# Side-chain swaps in a nanobody against RimM

The target is the PRC barrel domain of ribosome maturation factor RimM from Solibacter usitatus.

Target sequence: EGEYFESDLIGCEVVDRQSGQSLGKVSAWDDGGGSGLLVVGDLLIPFARAICVEINPAAKRITVELPEGL

Starting nanobody, numbered sequentially along the chain: QVQLVESGGGLVQAGGSLRLSCAASGFTVSDYSMGWYRQAPGKQRELVAAINSVAIWYYGDSVKGRFTISRGNAKNTVYLQMNSLSVEDTAVYYCARWLRPKVFHRSADAKAYWGQGTQVTVSS

All structures and binding outcomes here are computed predictions, and none comes from an experiment.

## Trial 1: His105→Tyr

In the starting design, the first reference, CDR3 residue His105 hydrogen-bonds to target Asp42 and rests against target Leu43. With tyrosine, the modelled interface is about as good as before, and the swap is not kept.

Tyr105 touches both residues without the hydrogen bond, and binder Arg100 loses its salt bridge to target Glu68. One flat ring may simply stand in for another.

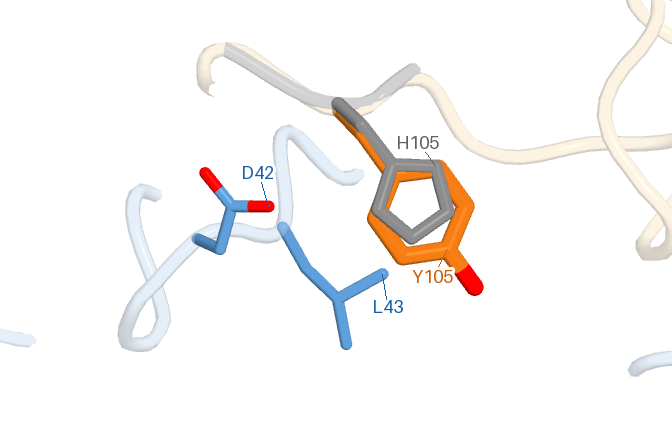
His105→Tyr beside target Asp42 and Leu43, with the old side chain gray, the new one orange and target residues blue. Dashes in these pictures mark polar contacts in a single prediction; the text follows the consensus of the predictions, so the two can differ.

## Trial 2: Asn52→Val

Asn52 in CDR2 only grazes target Pro46 and Ile51. The swap leaves the modelled interface level with the reference, so asparagine stays.

Valine settles against target Pro46. A backbone hydrogen bond forms between binder Ala55 and target Gly34, while one between binder Tyr59 and target Gly32 disappears. The gains and losses plausibly cancel.

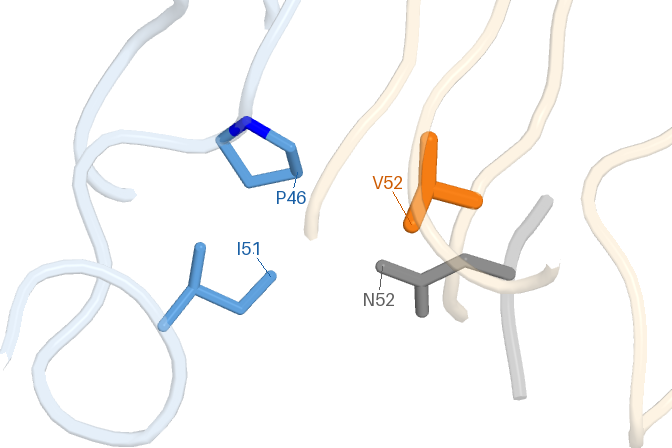
Asn52→Val with target Pro46 and Ile51.

## Trial 3: Lys102→Leu

Lys102 in CDR3 lies against target Ile51. The modelled interface improves with leucine, and this variant becomes the reference.

Leu102 keeps that contact and adds target Leu66 and Pro67. These nonpolar residues probably suit a hydrocarbon side chain better than one ending in a charge. The gain comes even though binder Arg100 loses its salt bridge to target Glu68.

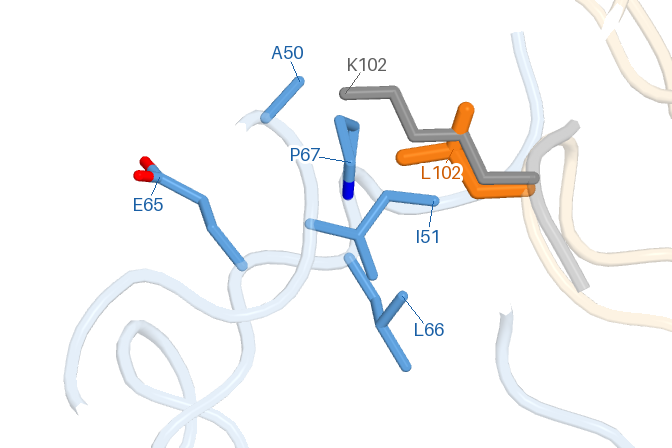
Lys102→Leu among target Ala50, Ile51, Glu65, Leu66 and Pro67.

## Trial 4: Arg100→Ser

In the new reference, Arg100 of CDR3 makes only glancing contact with target Gln21, Leu23 and Leu66. Serine improves the modelled interface and is carried forward with Leu102.

Ser100 sits against target Leu70. Binder His105 trades its hydrogen bond to target Asp42 for one to the backbone of target Leu70, while binder Val103 and Arg106 give up some contact. A small residue may let the target's chain end settle closer to CDR3.

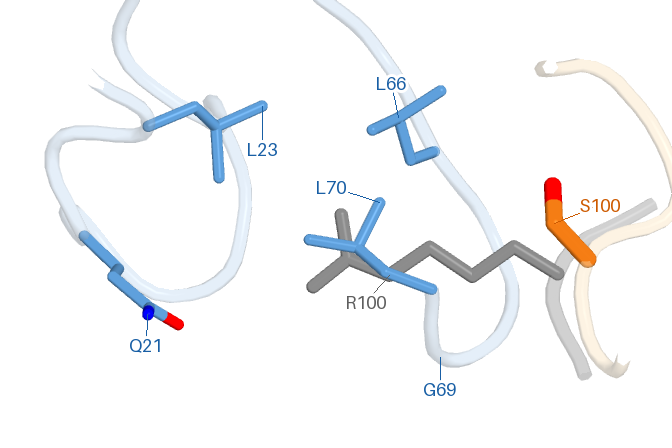
Arg100→Ser with target Gln21, Leu23, Leu66, Gly69 and Leu70.

## Trial 5: Pro101→Tyr

Pro101 in CDR3 touches target Glu68. When tyrosine replaces it, the modelled interface deteriorates, so proline is retained.

Tyr101 reaches target Pro67 as well as Glu68. Farther away, binder Tyr59 and Lys64 lose hydrogen bonds to the target backbone at Gly32 and Asp31, although Lys64 gains a salt bridge to target Asp30. Proline's rigidity may help shape CDR3 in a way that extra contact cannot replace.

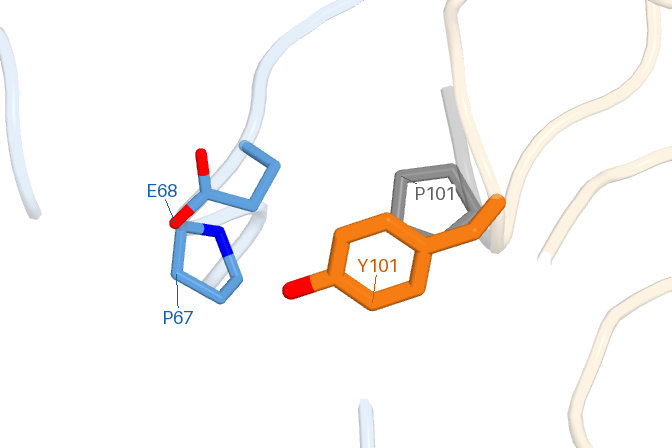
Pro101→Tyr next to target Pro67 and Glu68.

## Trial 6: Ile56→Tyr

Ile56 in CDR2 leans on target Pro46. The modelled interface neither improves nor deteriorates, and the reference stands.

Tyr56 still meets target Pro46, spreads over target Gly33, Gly34, Gly36 and Leu37, and hydrogen-bonds to target Ser35. However, binder Tyr59 and Lys64 lose their hydrogen bonds to the target backbone. The larger ring seems to exchange one hold on this glycine-rich loop for another.

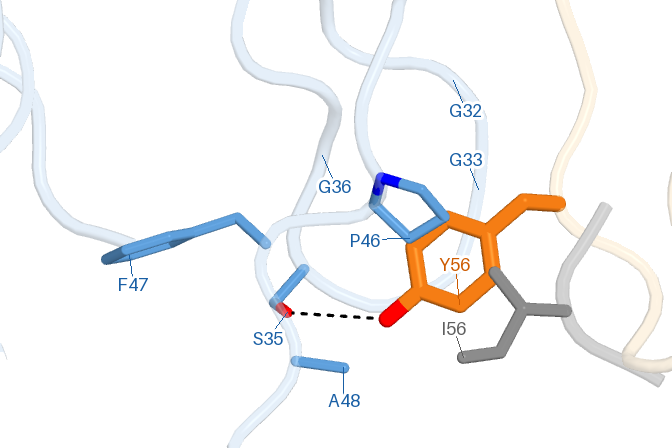
Ile56→Tyr with target Gly32, Gly33, Ser35, Gly36 and Pro46.

## Trial 7: Ser107→Gly

Ser107 in CDR3 contacts target Asp42. Removing its side chain makes no appreciable difference to the quality of the modelled interface, and serine stays.

Gly107 hardly reaches that aspartate, and binder Phe104 loses contact with target Pro46. The serine side chain appears to contribute little.

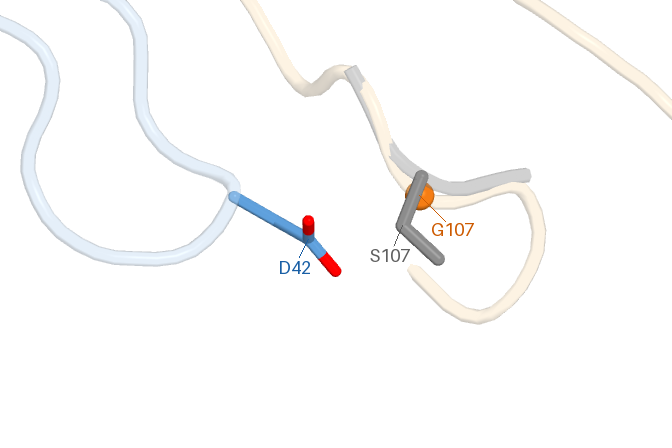
Ser107→Gly beside target Asp42.

## Trial 8: Val103→Trp

Val103 in CDR3 nestles against target Ile45 and Leu66. The modelled interface deteriorates sharply, and the swap is dropped.

Tryptophan keeps both partners and adds target Ile51 and Val64, but binder Tyr59 and Lys64 lose their hydrogen bonds to the target backbone. The bulky ring probably fits this hydrophobic site only by shifting the nanobody, so touching more residues need not mean a better fit.

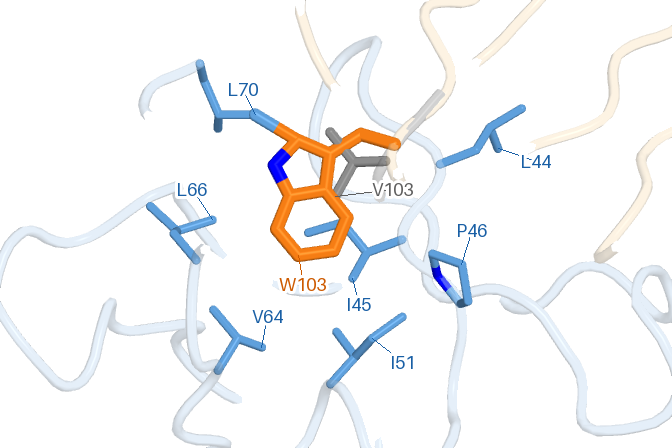
Val103→Trp among target Ile45, Ile51, Val64 and Leu66.

## Trial 9: Val54→Leu

Val54 in CDR2 has no consistent contact with the target. With leucine here, the modelled interface improves, and the reference now carries Leu54, Ser100 and Leu102.

Leu54 reaches target Ile51, with no contacts gained or lost elsewhere. Its extra length likely closes a gap, extending the nonpolar cover that binder Leu102 already gives this residue.

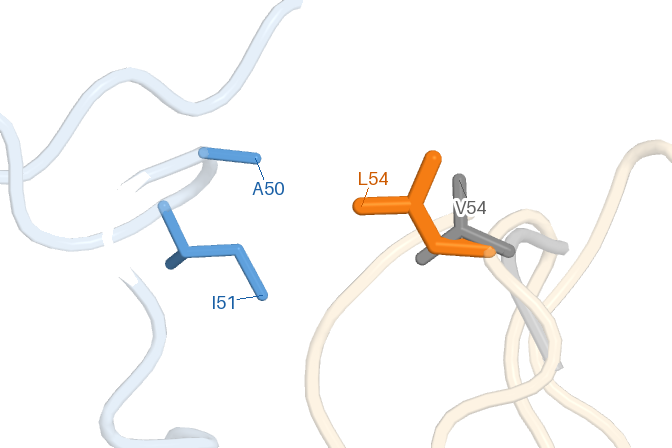
Val54→Leu near target Ala50 and Ile51.

## Trial 10: Arg106→His

Arg106 in CDR3 forms a backbone-to-backbone hydrogen bond with target Asp42 and lies along target Leu44. The modelled interface holds steady, so arginine remains.

Histidine preserves both interactions, and further hydrogen bonds to target Asp42 form from binder residues 105 to 107, with no net benefit. This position may work mainly through its backbone, which either residue supplies.

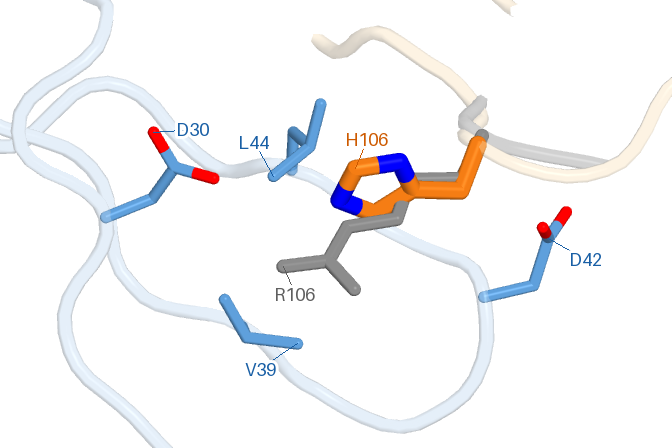
Arg106→His with target Asp30, Val39, Asp42 and Leu44.

## Trial 11: Ser107→Gly

This swap is now made in the reference containing Leu54, where binder Ser107 still touches target Asp42. Again the modelled interface comes out about even, and glycine is not adopted.

Contact at position 107 fades, and binder Asp109 comes near the similarly charged target Asp42. Neither change seems costly, perhaps because water can screen charges here.

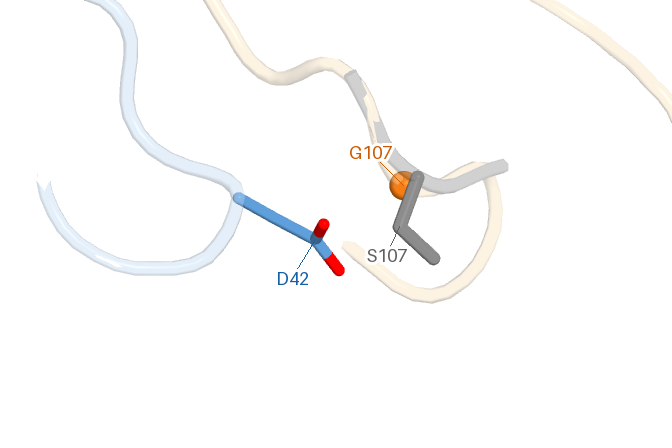
Ser107→Gly and the neighbouring target Asp42.

## Trial 12: Trp57→Asn

Trp57 in CDR2 covers target Gly33 and Gly34. Asparagine yields a comparable modelled interface, leaving the reference as it is.

The backbone of Asn57 hydrogen-bonds to that of target Gly33, which binder Tyr59 now touches. Binder Tyr59 and Lys64 lose their earlier hydrogen bonds. The glycine-rich loop apparently accepts several arrangements and does not require a large ring here.

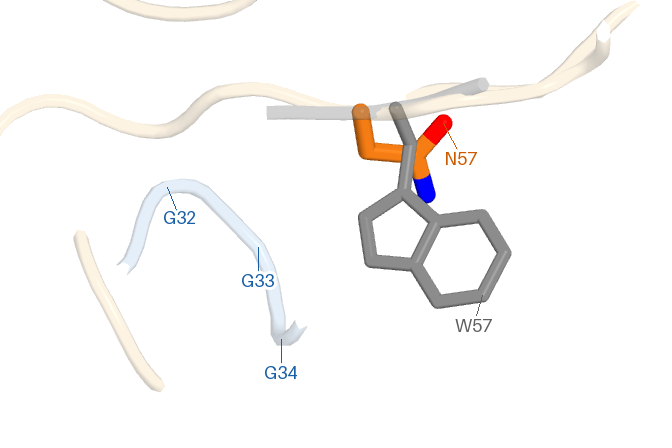
Trp57→Asn beside target Gly32, Gly33 and Gly34.

## Trial 13: Tyr58→Phe

Tyr58 in CDR2 meets target Gly32, Leu37 and Leu44. Without the hydroxyl, the modelled interface fares much the same, and tyrosine is kept.

Phe58 retains both leucines and touches target Asp30 in place of Gly32. Binder Trp57 gains a backbone hydrogen bond with target Gly33 as binder Tyr59 and Lys64 lose theirs to the same loop. The ring's contact with the leucines probably matters more than the hydroxyl.

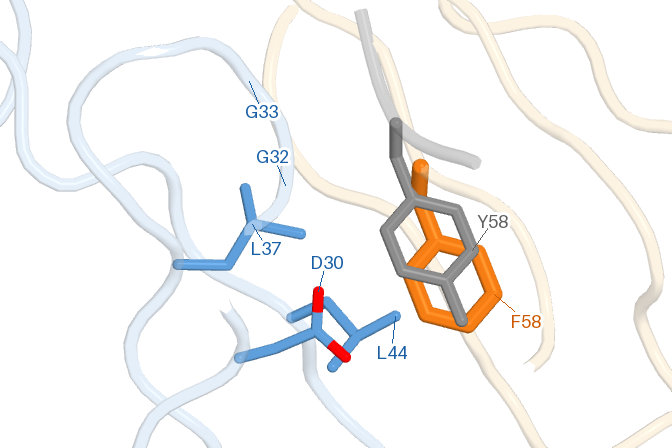
Tyr58→Phe with target Asp30, Gly32, Gly33, Leu37 and Leu44.

## Trial 14: Leu102→Ile

Leu102 in CDR3 spans target Ile51, Leu66 and Pro67. Its isomer makes the modelled interface deteriorate, so leucine stays.

Ile102 has the same partners, so the contacts do not explain the loss. Branching closer to the backbone may fit this patch less snugly.

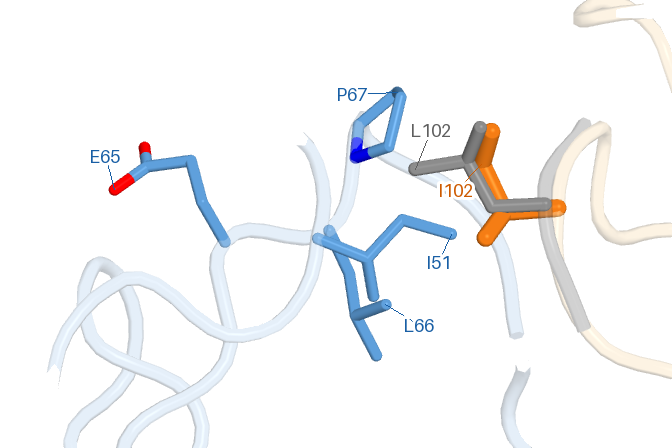
Leu102→Ile among target Ile51, Glu65, Leu66 and Pro67.

## Trial 15: Ile56→Val

This swap trims a carbon from Ile56 of CDR2, which rests on target Pro46. The modelled interface deteriorates, and valine is set aside.

Val56 still touches that proline, and no other contact changes to account for the result. Since the larger tyrosine is tolerated, the position may need a minimum of bulk.

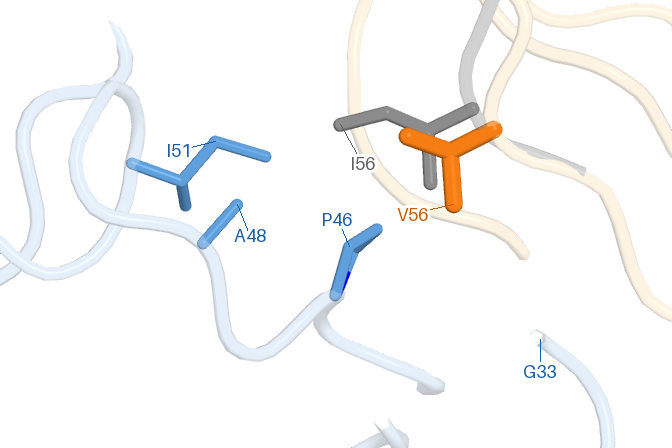
Ile56→Val with target Gly33, Pro46, Ala48 and Ile51.

## Trial 16: Phe104→Val

Phe104 in CDR3 sits against target Leu37, Leu44 and Pro46, and its backbone hydrogen-bonds to that of Leu44. A large deterioration of the modelled interface follows the swap, which is discarded.

Val104 keeps both interactions with target Leu44 but reaches neither of the other residues. CDR2 contacts also shift, with Ile56 meeting target Leu37 and Tyr59 losing its bond to target Gly32. Valine is likely too small to fill the ring's place.

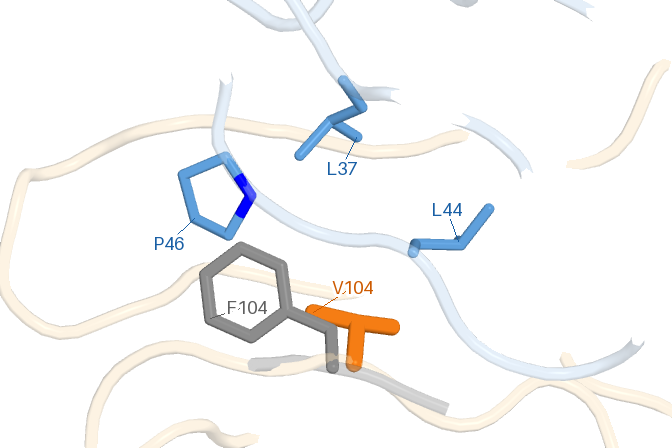
Phe104→Val against target Leu37, Leu44 and Pro46.

## Trial 17: His105→Ile

In the current reference, His105 of CDR3 lies against target Leu43. With isoleucine the modelled interface deteriorates, and histidine is retained.

Ile105 touches the same leucine, so no lost contact explains the outcome. Given the neutral result for tyrosine in the starting design, a flat ring with a polar group may suit this spot better than a branched hydrocarbon.

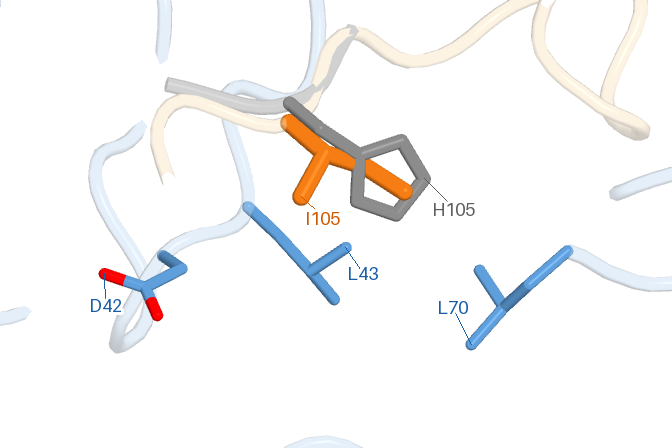
His105→Ile with target Asp42, Leu43 and Leu70.

## Trial 18: Phe104→Ile

Isoleucine now replaces the CDR3 ring that contacts target Leu37, Leu44 and Pro46. The modelled interface deteriorates severely, so Phe104 stays.

Like valine, Ile104 holds only target Leu44, backbone bond included, and the same CDR2 shifts appear. Hydrophobicity alone seems insufficient, and bridging this patch probably takes the breadth of a ring.

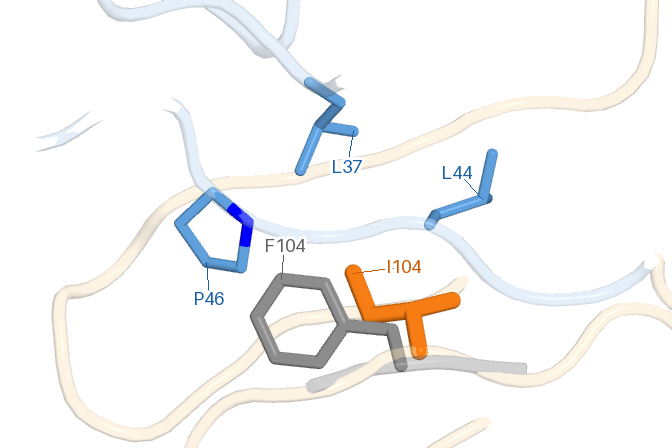
Phe104→Ile against target Leu37, Leu44 and Pro46.

## Trial 19: Ser100→Tyr

Ser100 in CDR3 touches target Leu70. Tyrosine causes the modelled interface to deteriorate and is not carried forward.

Tyr100 finds no lasting partner on the target, and binder Tyr58 loses contact with target Leu37. Both arginine and tyrosine do worse than serine, which suggests there is little useful room for a large side chain.

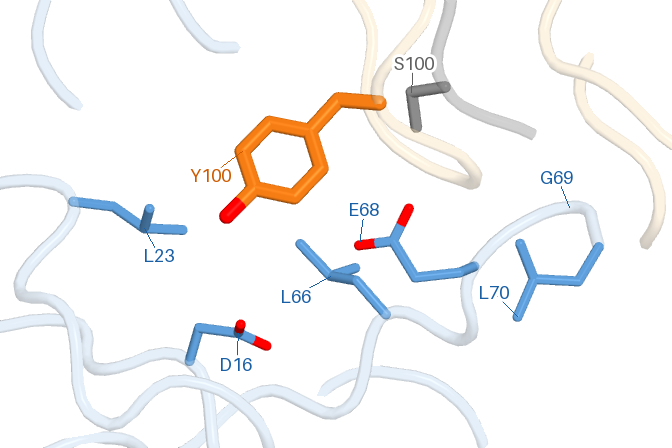
Ser100→Tyr with target Asp16, Leu23, Leu66, Glu68, Gly69 and Leu70.

## The final design and what the predictions favor

The best design is the reference from trial 9, which combines Val54→Leu, Arg100→Ser and Lys102→Leu. Its modelled interface improves greatly on the start and is predicted with confidence.

Final sequence: QVQLVESGGGLVQAGGSLRLSCAASGFTVSDYSMGWYRQAPGKQRELVAAINSLAIWYYGDSVKGRFTISRGNAKNTVYLQMNSLSVEDTAVYYCARWLSPLVFHRSADAKAYWGQGTQVTVSS

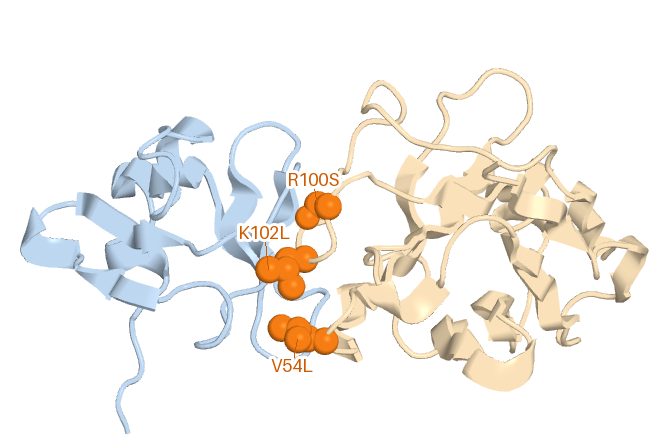
The whole final complex, with the target pale blue, the binder pale orange and side chains that differ from the start as orange spheres.

The predictions favor a binder whose CDR3 covers the target's hydrophobic surface with closely fitted side chains. Binder position 104 calls for phenylalanine across target Leu37, Leu44 and Pro46, and position 103 for a compact residue such as valine against target Leu43, Ile45 and Leu66. Leucines at binder positions 54 and 102 share target Ile51, with the latter extending to target Leu66 and Pro67. Backbone hydrogen bonds join binder residues 104 and 106 to target Leu44 and Asp42, respectively.

Around this core, the favored binder has a small residue at 100, proline at 101, a ring at 105 and at least isoleucine's bulk at 56. Its positions 52, 57, 58, 106 and 107 tolerate the alternatives tried, and extra hydrogen bonds to target Asp42 bring no predicted gain.

The swaps most strongly disfavored in the binder are a smaller aliphatic residue at 104 and tryptophan at 103. The predictions also argue against large residues at 100, tyrosine at 101, lysine or isoleucine at 102, isoleucine at 105 and valine at 56. They favor nonpolar side chains of matching length and shape over added bulk alone.